# Shaping a minibinder for an exonuclease domain

The target is an exonuclease domain-containing protein from Oceanospirillaceae, possibly just one domain of it. Its site combines a helical surface of aromatic and charged residues with neighboring loops and strands.

Target sequence: MCLDIEASGLGPRSYPIEIAWADSGSDEHDTFLINPNEVEQWSDWDEKAQSIHNIPRESLVSGLSVREACSRLNARLAGCTVICDALEFDYFWMRRLFDAARMNPAFKLAGLDAVLRPEQLIYYRIVAKAEVRKHRALDDAYALMASMKQCLSHT

Starting 88-residue minibinder: GKFKMISFKWSDKDDEAIVNTLYFDDDGELVRKSELMTKKEMKKYIKELKEKYKDDEDAVEWPWEEEVEDGGKKKKIKRVFFAFVEDN

The binder lays a sheet across the target's Glu88, Phe89, Tyr91 and Phe92 and its loop from Leu10 to Pro12. All structures here are computed, so every effect on binding is a prediction rather than a measurement. Each round makes substitutions in the running best binder and is compared with it.

## The face of the sheet

Round 1: What does Leu22→Tyr do on the second strand?

Prediction: A large loss. Leucine rests against the target's Leu10 and Phe89, whereas tyrosine leaves Leu10 and hydrogen-bonds to target Glu88. The binder shifts, and its Met5 loses target Leu10 and Trp93, suggesting that the ring is too bulky here.

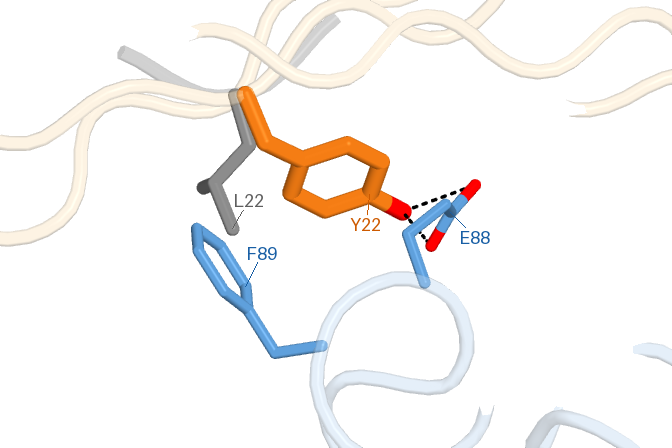
Leu22→Tyr, with the old side chain in gray overlaid on the new pose, the new one in orange, and target Glu88 and Phe89 in blue. Here and below, any dashes link polar atoms that lie close in one sampled model; the text follows the consensus of the predictions, so the two can differ.

Round 2: How does Ala83→Arg fare on the fifth strand?

Prediction: It is computed to be highly unfavorable. Alanine sits against target Pro12, where a long, charged side chain may not fit. The new complex cannot be modeled reliably, so that explanation is tentative.

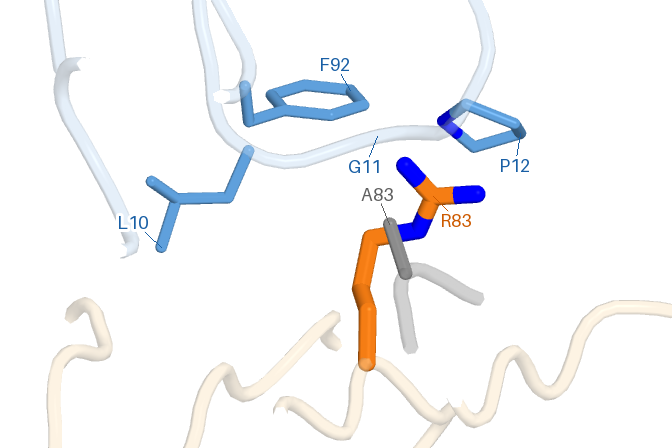
Ala83→Arg with target Leu10, Gly11, Pro12 and Phe92.

Round 3: What follows from combining Phe3→Arg, Met5→Trp and Leu22→Trp?

Prediction: Much weaker binding. On the first strand, binder Phe3 covers target Leu10, Gly11, Pro12 and Asp46, while arginine keeps only Gly11. Binder Trp5 lacks methionine's contacts with target Phe92 and Trp93, and binder Trp22 trades target Leu10 for Glu88. Poorer nonpolar packing is a plausible cause, though no substitution can be singled out.

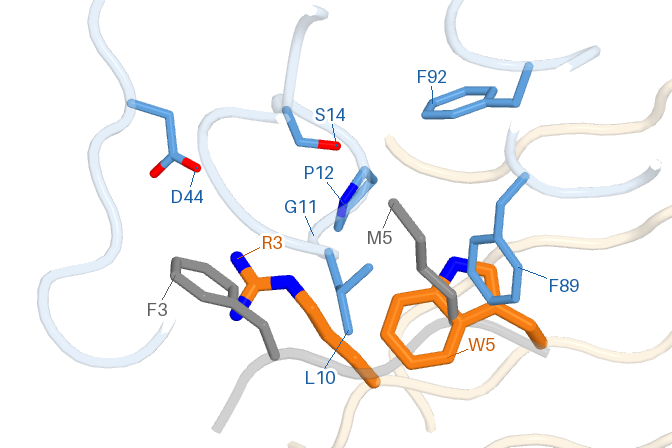
Met5→Trp and Phe3→Arg with target residues including Leu10, Pro12, Phe89 and Phe92.

## Around the target's Asp85 and Glu88

Round 4: What happens with Arg32→His on the third strand?

Prediction: Little change. Arginine touches target Ala86 and forms a salt bridge with target Asp85, also hydrogen-bonding to its backbone. Histidine leans on target Phe89 instead, so the salt bridge appears replaceable.

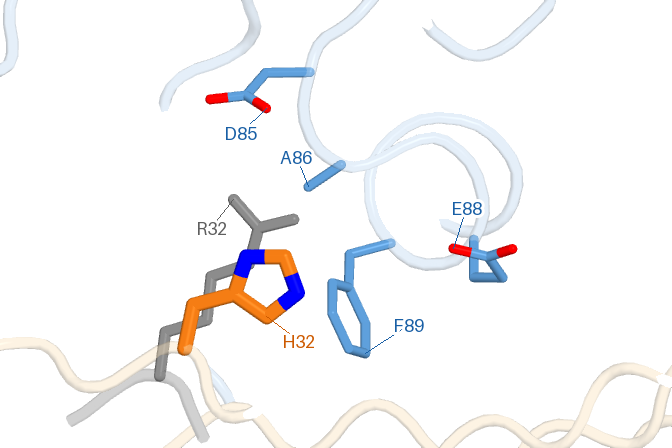
Arg32→His with target Asp85, Ala86, Glu88 and Phe89.

Round 5: How does Asn20→Gln fare on the second strand?

Prediction: It is computed to be neutral. Asparagine hydrogen-bonds to target Glu88, which the longer amide only grazes. As the binder shifts, its Phe3 gains target Phe89 and Phe92 while its Met5 and Leu22 lose target Leu10, changes that may cancel.

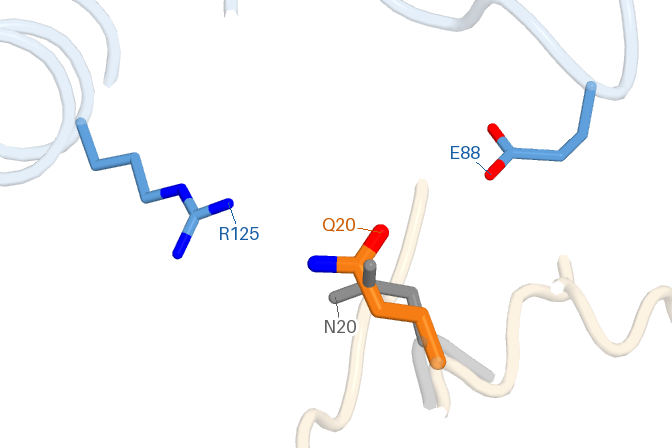
Asn20→Gln with target Glu88 and Arg125, the old binder overlaid on the new pose.

Round 6: What is the effect of Arg32→Phe?

Prediction: A loss. Phenylalanine exchanges target Asp85 and Ala86 for Phe89, and binder Asn20 loses its hydrogen bond to target Glu88. Histidine does the same without a penalty, so these contacts do not explain the difference. The position may prefer a polar side chain.

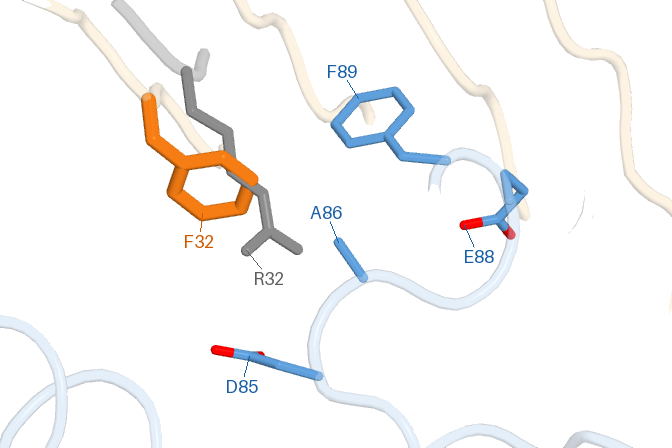
Arg32→Phe with target Asp85, Ala86, Glu88 and Phe89.

Round 7: How do Phe3→Tyr, Leu30→Gln and Arg32→Ile perform together?

Prediction: The set is computed to be unfavorable. Binder Tyr3 keeps the old ring's contacts and adds a hydrogen bond to target Asp44, while binder Gln30 still meets target Leu10. Isoleucine abandons target Asp85 for Phe89, echoing round 6, but its share of the loss is unknown.

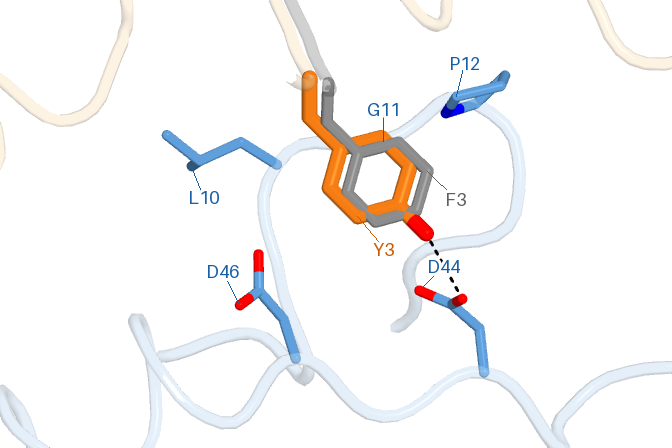
Phe3→Tyr with target Leu10, Gly11, Pro12, Asp44 and Asp46.

## The outer strands and their neighbors

Round 8: What does Glu66→Gln do on the fourth strand?

Prediction: A gain, and this variant replaces the starting design as the running best. Glutamate only brushes target Leu87, and glutamine lightly touches target Leu87, Leu109 and Ala110. Such faint contacts explain little, though removing a negative charge may ease repulsion from target Asp113.

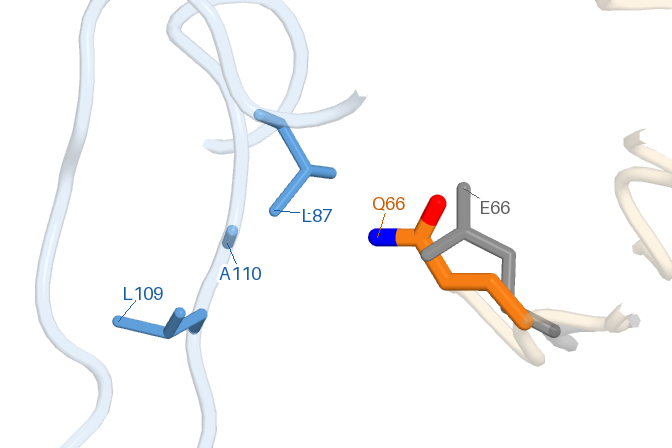
Glu66→Gln with target Leu87, Leu109 and Ala110.

Round 9: What comes of Leu22→Ala, Asp26→Lys and Leu30→Lys?

Prediction: Stronger binding, and all three join Gln66 in the running best. Binder Ala22 keeps target Phe89 and trades Leu10 for Glu88. Binder loop position 26, previously without a steady partner, makes a backbone hydrogen bond to target Lys48. Binder Lys30 lies against target Phe89 and Trp93, whereas leucine only skims target Leu10, Ile52 and His135.

The binder shifts, bringing its Phe3 onto target Phe92 and its Ser7 into a hydrogen bond with target Glu88. Alanine may make room while lysine's long hydrocarbon stem covers the aromatic rings, but the gain belongs to the set.

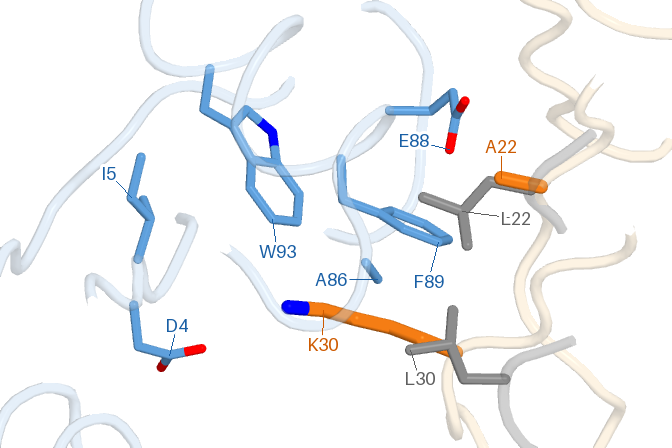
Leu30→Lys and Leu22→Ala with target residues including Glu88, Phe89 and Trp93, the old binder overlaid on the new pose.

Round 10: How does Thr38→Pro fare on the third strand?

Prediction: Essentially no change. Proline can disrupt a strand, but neither residue has a lasting contact with the target here. Threonine stays.

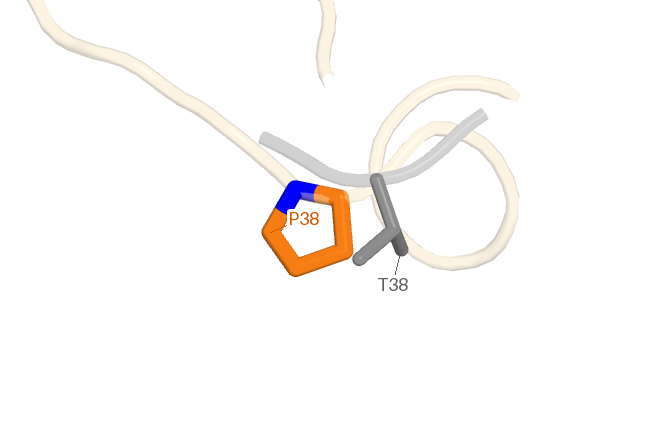
Thr38→Pro, with no target residue near enough to draw.

Round 11: What happens with Glu29→Lys, Lys30→Met and Trp62→Asp?

Prediction: A large loss. Binder Trp62 spreads across target Tyr91, Phe92 and Arg95, while aspartate offers only a salt bridge to Arg95. Binder Met30 leaves target Phe89 and Trp93 for Ile52, and binder position 29 loses a faint touch on target His135. The new charge pair apparently cannot repay the combined loss of packing.

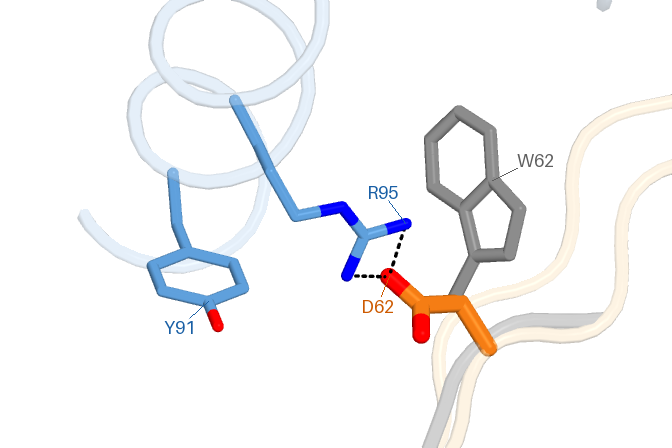
Trp62→Asp with target Tyr91 and Arg95, the old binder overlaid on the new pose.

## The first and third strands and their surroundings

Round 12: What is the effect of Ile6→Met?

Prediction: It is computed to be neutral, and isoleucine stays. Neither side chain steadily meets the target. Side chains alternate sides along a strand, so with binder Met5 and Ser7 facing the target, this one probably points away.

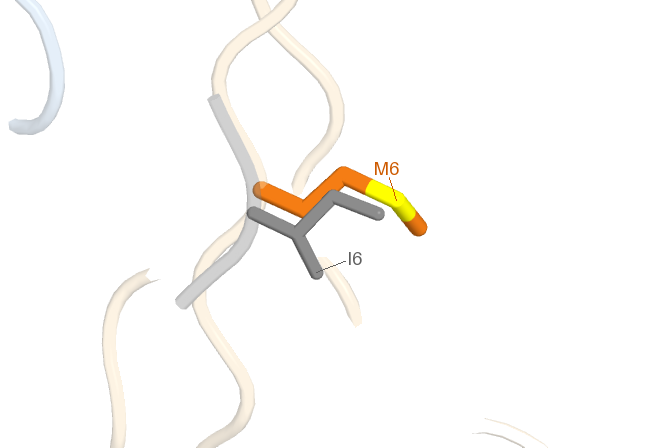
Ile6→Met, with no target residue near enough to draw.

Round 13: How do Phe3→Arg, Lys30→Arg and Arg32→Pro perform together?

Prediction: Far weaker binding. Binder Arg3 gains a salt bridge to target Asp44 but gives up target Pro12 and Phe92. Binder Arg30 keeps target Trp93 without Phe89. Proline removes binder Arg32's contact with target Ala86 and its salt bridge, which in the running best is to target Glu88. Lost packing and a distorted strand could both contribute.

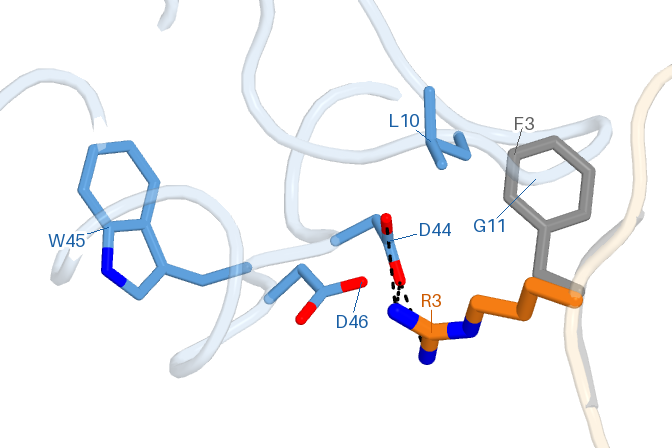
Phe3→Arg with target Leu10, Gly11, Asp44, Trp45 and Asp46, the old binder overlaid on the new pose.

Round 14: What does Arg32→Gln do?

Prediction: Binding is about the same, and arginine stays. Glutamine keeps target Ala86 and replaces the salt bridge with a hydrogen bond to target Asp85's backbone, while binder Asn20 regains its hydrogen bond to target Glu88. As with histidine, polarity seems sufficient without a full positive charge.

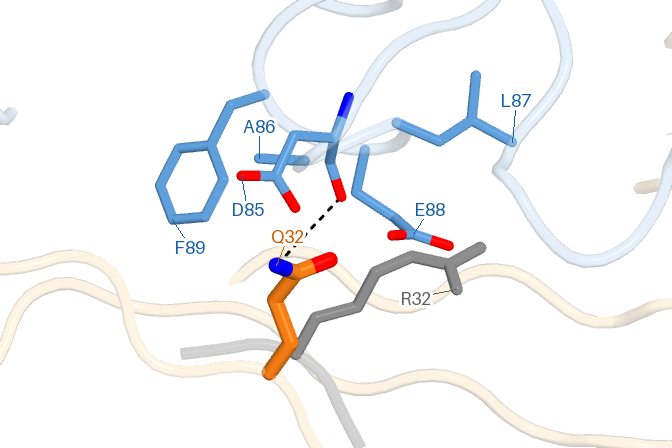
Arg32→Gln with target Asp85, Ala86, Leu87, Glu88 and Phe89.

Round 15: What comes of Lys9→Arg, Lys30→Phe and Trp64→Phe?

Prediction: The set is computed to be highly unfavorable. Binder Arg9 turns a glancing contact with target Asp113 into a salt bridge. However, binder Phe30 leaves target Phe89 and Trp93 for Leu10, and the smaller ring at binder position 64 keeps target Tyr91 but loses Leu87. The pose shifts, and the lost packing may outweigh the new bridge.

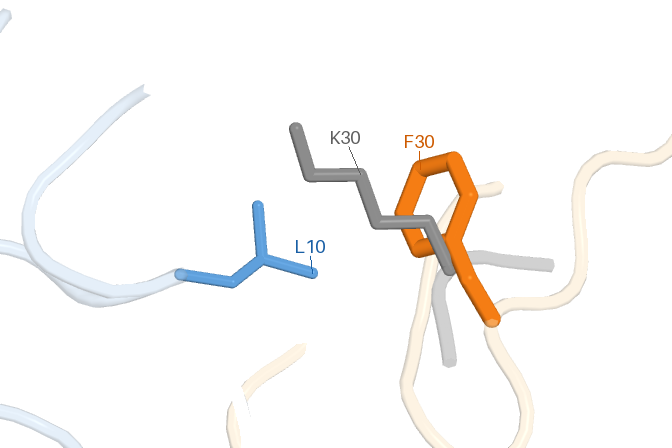
Lys30→Phe with target Leu10, the old binder overlaid on the new pose.

## The whole interface

The overall best is the round 9 design, carrying Leu22→Ala, Asp26→Lys, Leu30→Lys and Glu66→Gln. Its predicted binding is far stronger than the starting design's, and its interface is modeled with confidence.

Final sequence: GKFKMISFKWSDKDDEAIVNTAYFDKDGEKVRKSELMTKKEMKKYIKELKEKYKDDEDAVEWPWEQEVEDGGKKKKIKRVFFAFVEDN

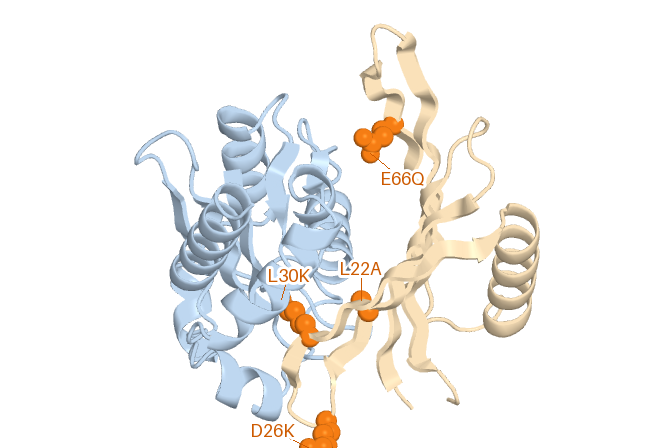
The final complex, with the target in pale blue, the binder in pale orange and the substituted side chains as orange spheres.

The predictions favor broad nonpolar coverage of the target's aromatic helix and nearby loop. Binder Phe3, Met5, Phe24, Trp62, Trp64 and Phe81 supply it, together covering target Leu10, Pro12, Phe89, Tyr91, Phe92 and Trp93. Polar binder residues Ser7, Asn20 and Arg32 surround target Glu88.

On the binder, they also favor neutral glutamine at 66 and a small residue at 22 combined with lysines at 26 and 30. Position 32 tolerates polar alternatives better than phenylalanine. They disfavor large aromatic rings at 22, arginine at 83, and combinations that trade aromatic packing at 3, 62 or 64 for salt bridges.